The target is a TonB C-terminal domain-containing protein from Brumimicrobium.

Target sequence: MLILPFFLFSQVEDTTIVLYPDIEAKFPGGPTEMKRFIIDNLEYPKIEFETIPDGRIFIEFIVNLDGSIEQVKTREEGVKELDNAYIEVIKNMPNWIPAEVNGVKVRSRGILPFRICFQ

Starting nanobody sequence: EVQLVESGGGLVQAGGSLRLSCAASGFTSEFDAMGWYRQAPGKQRVVVASILPKGYLIYSNSVKGRFTISRDNAKNTVYLQMNSLKPEDTAVYYCAKRYEFSLLPDEDEADYWGQGTQVTVSS

Folding the sequences together gives this model.
């Protein structure tokens, strides 16, 4: 019985997300390389783009200590096929450079805005 | 600064053809969306055709099969081939550069518009 509690306790991982790191997580190579990655990997869905209002889609995600991305979602529901196209691009990103607090890597939240101006 | 100059508008009879050109300066990126919009008297400006990044093409339903958008990167020029013109195609046609991917709040998000070129289709 003592062994079971010990093993369960040793499997708990810290899931704390730091809201205001002093160094933010970064795409490897910076914003220009991130834009290039997105353009190269975005697959536009087959929808009537002329009916989609101008605006922004905000994609939120978590950057882990190892730079991996998880919990990729839109902030607000929009056109499903379009939202999913952007979500898939973010999911396929290379590992990011993690955020830091006082030189220590932390889990943090990323937010990327995408301008929509099909009309 | 991006500057867009349209040409090729004019008066044409219904069933005729015109080719619009948009010469761009200061624009150097395959990451930009470029397109043609039109505004008829008393109406809102609406999309006609656009080229998205990676060469994806958008056409409004009213022009599909009649209009073709294309780009010549060597001349930094976008074209609109308009065939089987109808009186309802009468409008001022604008070339635009639209920035579809704004990844940071401080990126240039301004749209750039040409001066417009008049297309008039008589019956």

Every structure and binding outcome here comes from computation, not measurement.

In the binder's CDR3, E100 hydrogen-bonds to target Y44 and pairs backbone to backbone with target R115. What does the substitution E100L do?

Prediction: Binding is improved, and this variant becomes the running best. Leucine keeps the backbone pairing but loses the bond to Y44. A nonpolar side chain may suit this partly aromatic neighborhood better than a charge that is costly to shield from water.

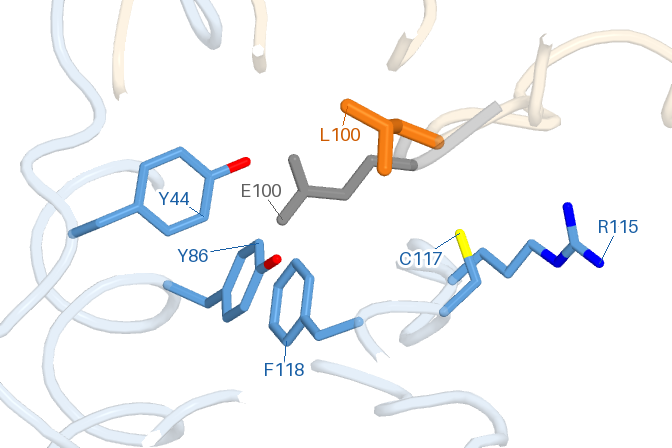
E100L near target Y44, Y86 and R115, with the old side chain gray, the new one orange and target residues blue. Here and below, any dashes link polar atoms that lie close in one sampled model; the text goes by what most predictions agree on, which may be fewer bonds.

Next to it, binder F101 rests against target K35, I38, I39 and F114. How does F101E fare?

Prediction: The variant is a poorer predicted binder. Glutamate retains only F114, and binder L103 leaves target M34. Although binder K54 gains bonds to target L42 and E43, these apparently cannot repay the loss of hydrophobic contact.

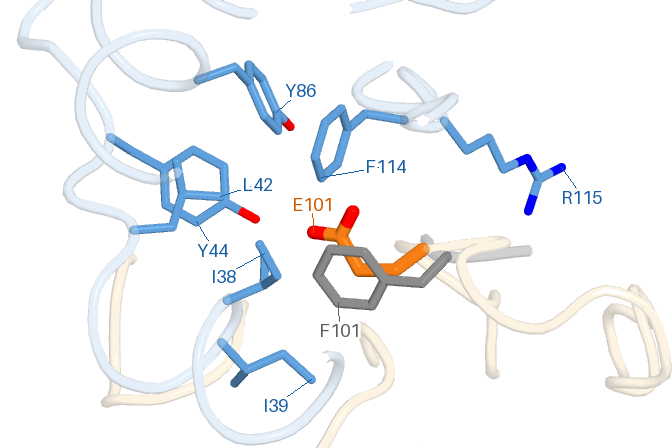
F101E among target I38, I39 and F114.

P53, in the binder's CDR2, touches I39 on a target helix. What follows from P53E?

Prediction: Predicted binding is reduced. Glutamate keeps I39 and adds a hydrogen bond to target Y44, so the contacts do not explain the loss. Proline's rigidity may help shape the loop.

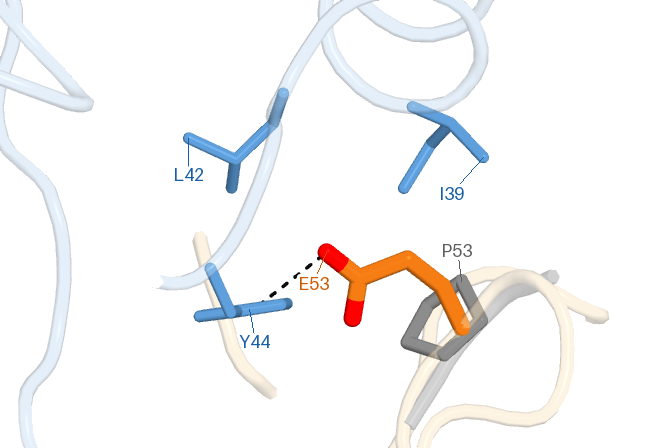
P53E beside target I39, L42 and Y44.

Binder E109, in CDR3, forms a salt bridge with target R56. Does shortening it through E109D matter?

Prediction: Predicted binding is essentially unchanged, and the running best keeps E109. Aspartate makes no lasting contact with the target, which suggests the bridge contributes little.

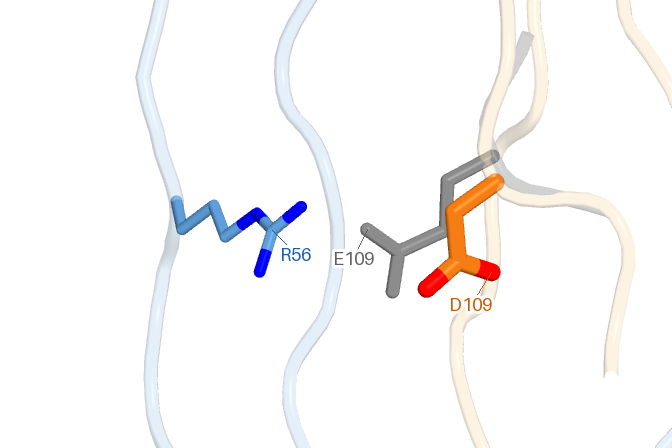
E109D with target R56.

In CDR2, binder L52 lies against target Y44 and F118. What is the effect of L52H?

Prediction: This is a large predicted loss. Histidine keeps Y44 but trades F118 for target I39, while CDR3 picks up contacts with target K35 and P113. The more polar ring is probably a poor match for this hydrophobic patch.

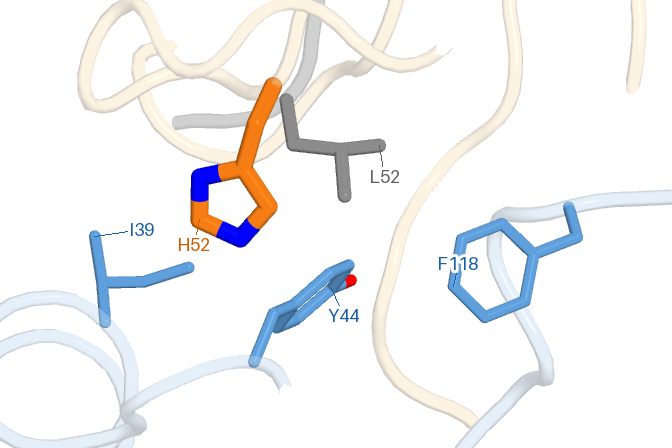
L52H near target I39, Y44 and F118.

The binder's CDR1 residue E30 forms a salt bridge with target R36. Its CDR3 residue R98 forms another with target D54, touches target C117 and sits near the like charge of target R115. What happens with E30T and R98N together?

Prediction: The variant is predicted to bind much more weakly. Neither new residue holds on to the target, and binder V47 loses target Q119. The missing salt bridges are a likely cause, though this variant cannot apportion the blame.

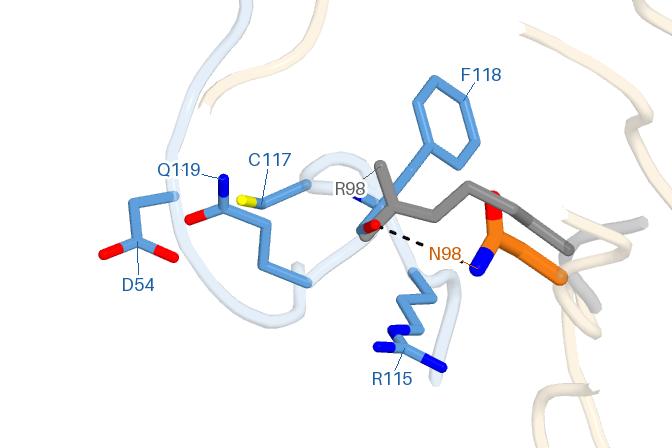
R98N, one of the paired substitutions, near target D54, R115 and C117.

Within CDR3, binder L100 pairs with the backbone of target R115, and binder L104 touches target P31. How does L100V combined with L104W compare?

Prediction: Predicted binding is reduced. Valine preserves the backbone bond, whereas tryptophan finds no stable partner. Losing P31 or fitting a β-branched residue at position 100 could each be responsible.

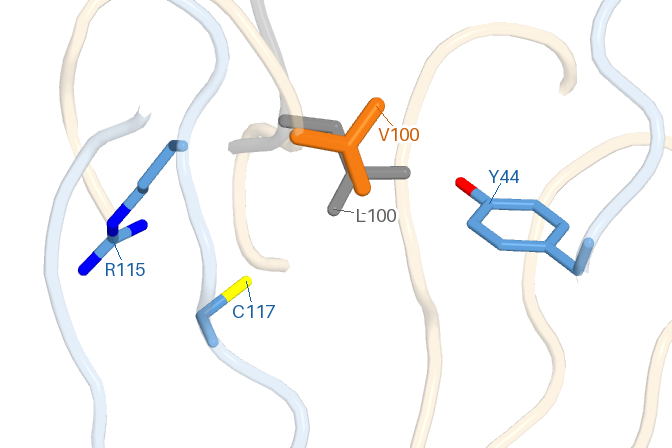
L100V, one of the paired substitutions, near target Y44, R115 and C117.

Binder Y56, in CDR2, leans on target Y44. What does Y56Q change?

Prediction: By the model, the variant is about as likely to bind, so Y56 stays. Glutamine still touches Y44 and hydrogen-bonds to its backbone, while binder F101 loses target K35. The new bond may offset the missing ring.

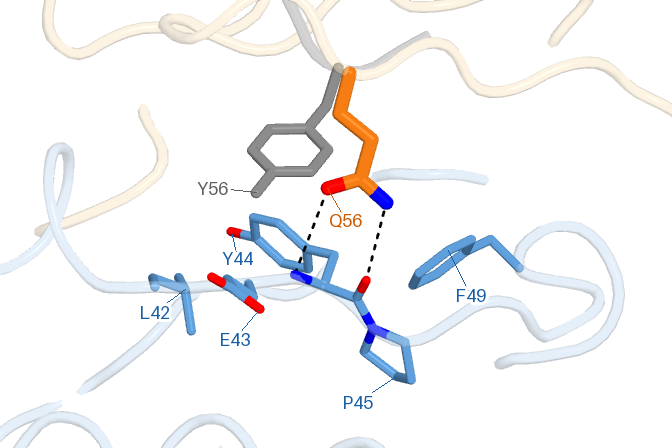
Y56Q alongside target Y44, P45 and F49.

Binder R98 bridges to target D54 and contacts target C117. What if R98A is made alone?

Prediction: The variant is far less likely to bind, by the model, which cannot place it on the target with confidence. Arginine's charge and reach seem to anchor the binder despite the nearby target R115.

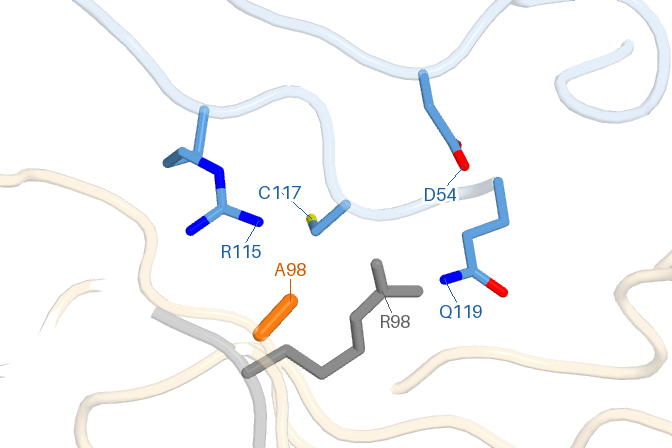
R98A near target D54, R115 and C117.

Binder I58, in CDR2, sits against target F49 and F118. How does the isomeric substitution I58L fare?

Prediction: It brings a predicted gain and joins E100L in the running best. Leucine touches the same rings, while binder L52 slips off F118. The contacts offer no clear explanation, though leucine's branching may fit the rings better.

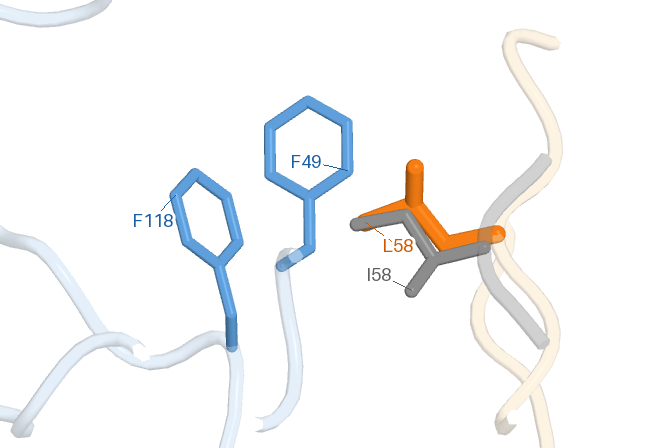
I58L beside target F49 and F118.

Binder F101 spans target K35, I38 and I39 on a helix and target F114 on a strand. What comes of F101L?

Prediction: The variant is predicted to bind more weakly. Leucine keeps K35 and F114, adding a hydrogen bond from its backbone to K35, but loses both isoleucines. CDR1 also gives up contacts with target T32 and R36. Hydrophobicity alone seems insufficient without the ring's size and shape.

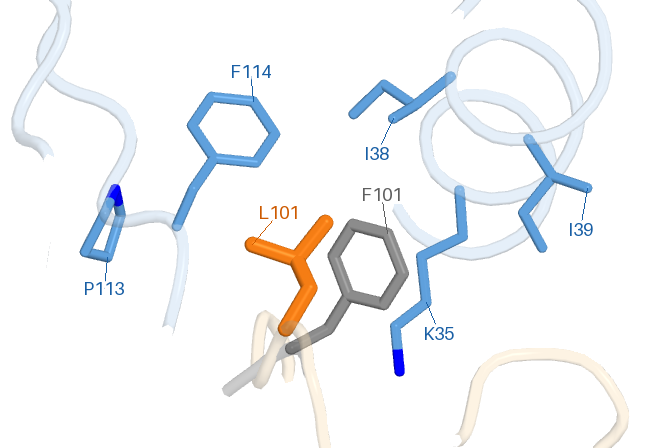
F101L among target K35, I38, I39 and F114.

Binder S102, in CDR3, has no persistent contact with the target. What does S102D do?

Prediction: Predicted binding is sharply reduced. Aspartate forms a salt bridge with target R56 and touches target P113 and R115. However, binder Y99 gives up its bond to R56 and its packing against R115 for a bond to target K35, and binder L104 leaves target P31. The rearrangement may cost more than the bridge supplies in this variant.

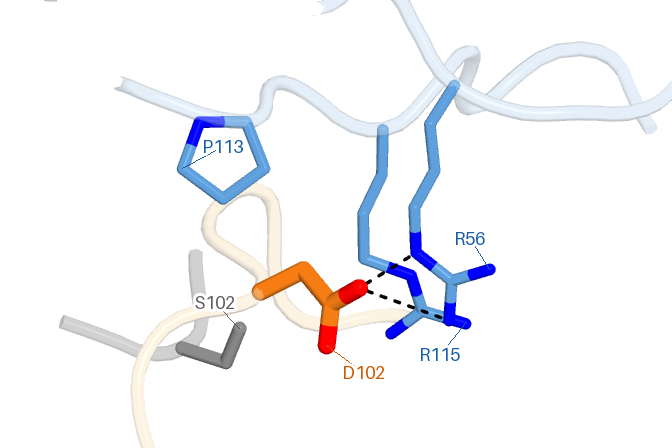
S102D near target R56, P113 and R115.

With L58 in place, binder F101 still contacts target K35, I38, I39 and F114. How does F101E fare on this background?

Prediction: It makes a much poorer predicted binder. Glutamate disengages from the target, and the backbone bond between binder L100 and target R115 disappears. As before, a charge appears ill suited to this hydrophobic site.

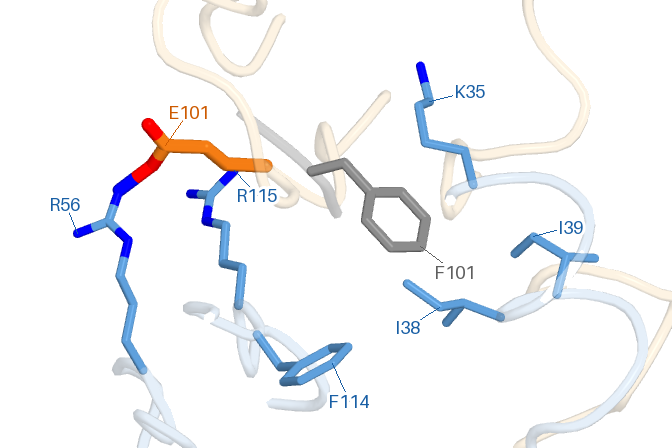
F101E with target I38, I39, F114 and R115.

Binder R98 pairs with the negative target D54 but lies close to the positive target R115. What does reversing its charge with R98E do?

Prediction: A large predicted loss results, and no reliable bound arrangement emerges. Glutamate may repel D54. Since alanine also fares badly, simply losing arginine could be enough.

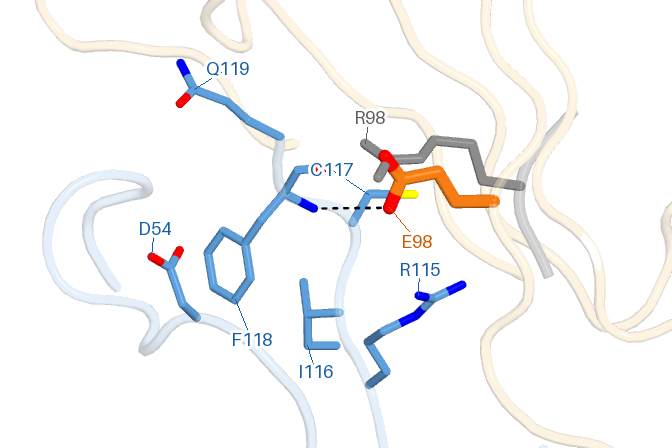
R98E near target D54, R115 and C117.

In CDR3, binder Y99 hydrogen-bonds to target R56 and lies along target R115, to which its backbone also bonds. What is the effect of Y99S?

Prediction: The variant is predicted to bind far more weakly. Only the backbone bond survives, suggesting that the large tyrosine side chain provides support that serine is too short to give.

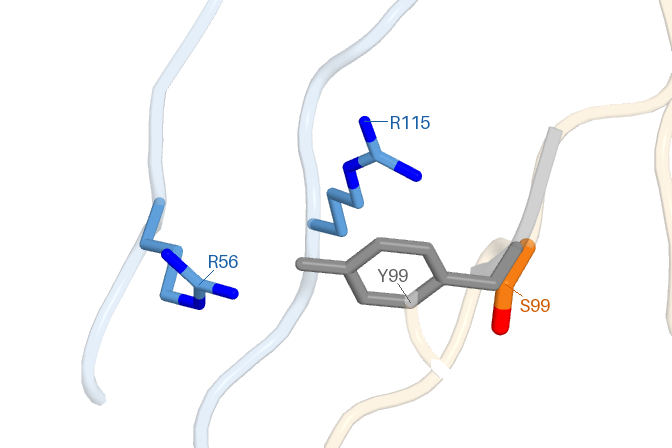
Y99S beside target R56 and R115.

Binder P53 contacts target I39. How does the nonpolar substitution P53V compare?

Prediction: Predicted binding is reduced. Valine touches both I39 and target Y44, and binder K54 gains bonds to target L42 and E43, but CDR1 loses its hold on target T32 and R36. With glutamate also unfavorable, proline's backbone constraint is plausibly what counts.

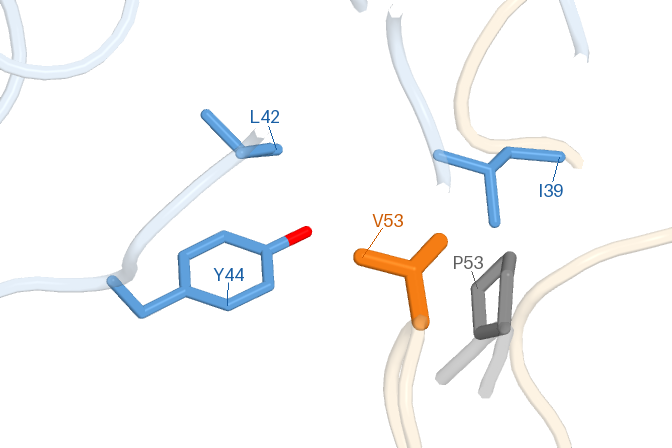
P53V near target I39, L42 and Y44.

In the running best, binder L52 touches target Y44, while binder S102 has no regular partner. What happens when L52F and S102D are combined?

Prediction: The variant is predicted to bind more tightly and becomes the running best. Phenylalanine reaches both Y44 and target F118. Aspartate bridges to target R56 and touches target P113, while binder Y99 and E109 bond to target K35. Because S102D alone is a large predicted loss, adding L52F makes the difference, perhaps by filling the aromatic patch more fully. L52F is never tried alone, so whether D102 helps beside it is unknown.

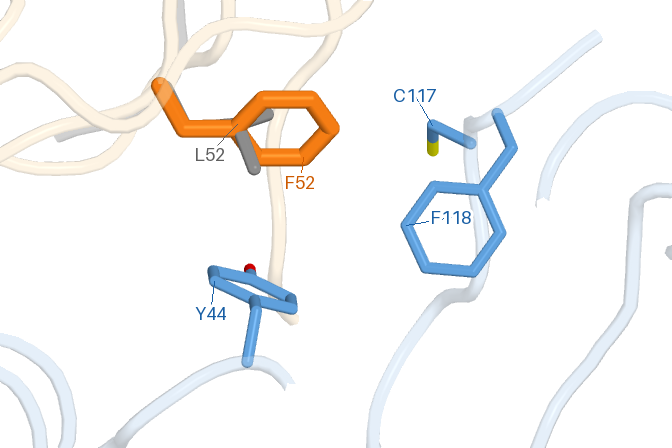
L52F, one of the paired substitutions, near target Y44, C117 and F118.

The overall best design carries L52F, I58L, E100L and S102D, and is a far better predicted binder than the starting nanobody, with a confidently modelled interface.

Final sequence: EVQLVESGGGLVQAGGSLRLSCAASGFTSEFDAMGWYRQAPGKQRVVVASIFPKGYLLYSNSVKGRFTISRDNAKNTVYLQMNSLKPEDTAVYYCAKRYLFDLLPDEDEADYWGQGTQVTVSS

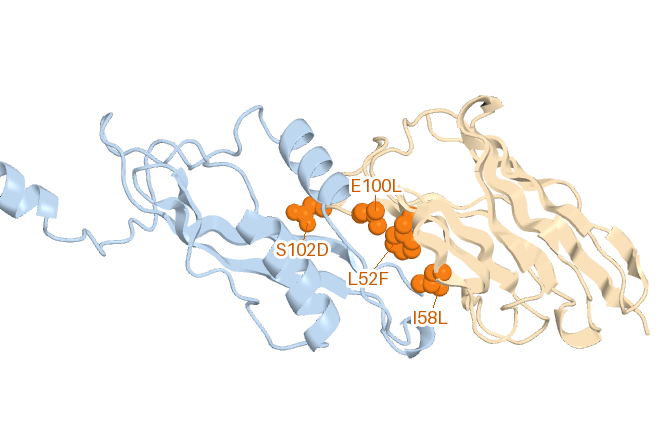
The final complex, with the target pale blue, the binder pale orange and side chains that differ from the start as orange spheres.

For this target, the predictions favor hydrophobic coverage of two patches. Binder F101 supplies an aromatic ring between target I38, I39 and F114, while binder F52 and L58 cover target Y44, F49 and F118. They also favor proline at binder position 53, arginine at 98 to meet target D54, tyrosine at 99, and leucine over glutamate at 100, where the backbone pairs with target R115. Binder positions 56 and 109 tolerate glutamine and aspartate, respectively, where tried.

The predictions argue against a charged or smaller side chain at binder position 101, histidine at 52, and replacing P53, R98 or Y99. Aspartate at 102 is supported only alongside F52. An added salt bridge or hydrogen bond is no assurance of a predicted gain, especially when existing packing is disturbed.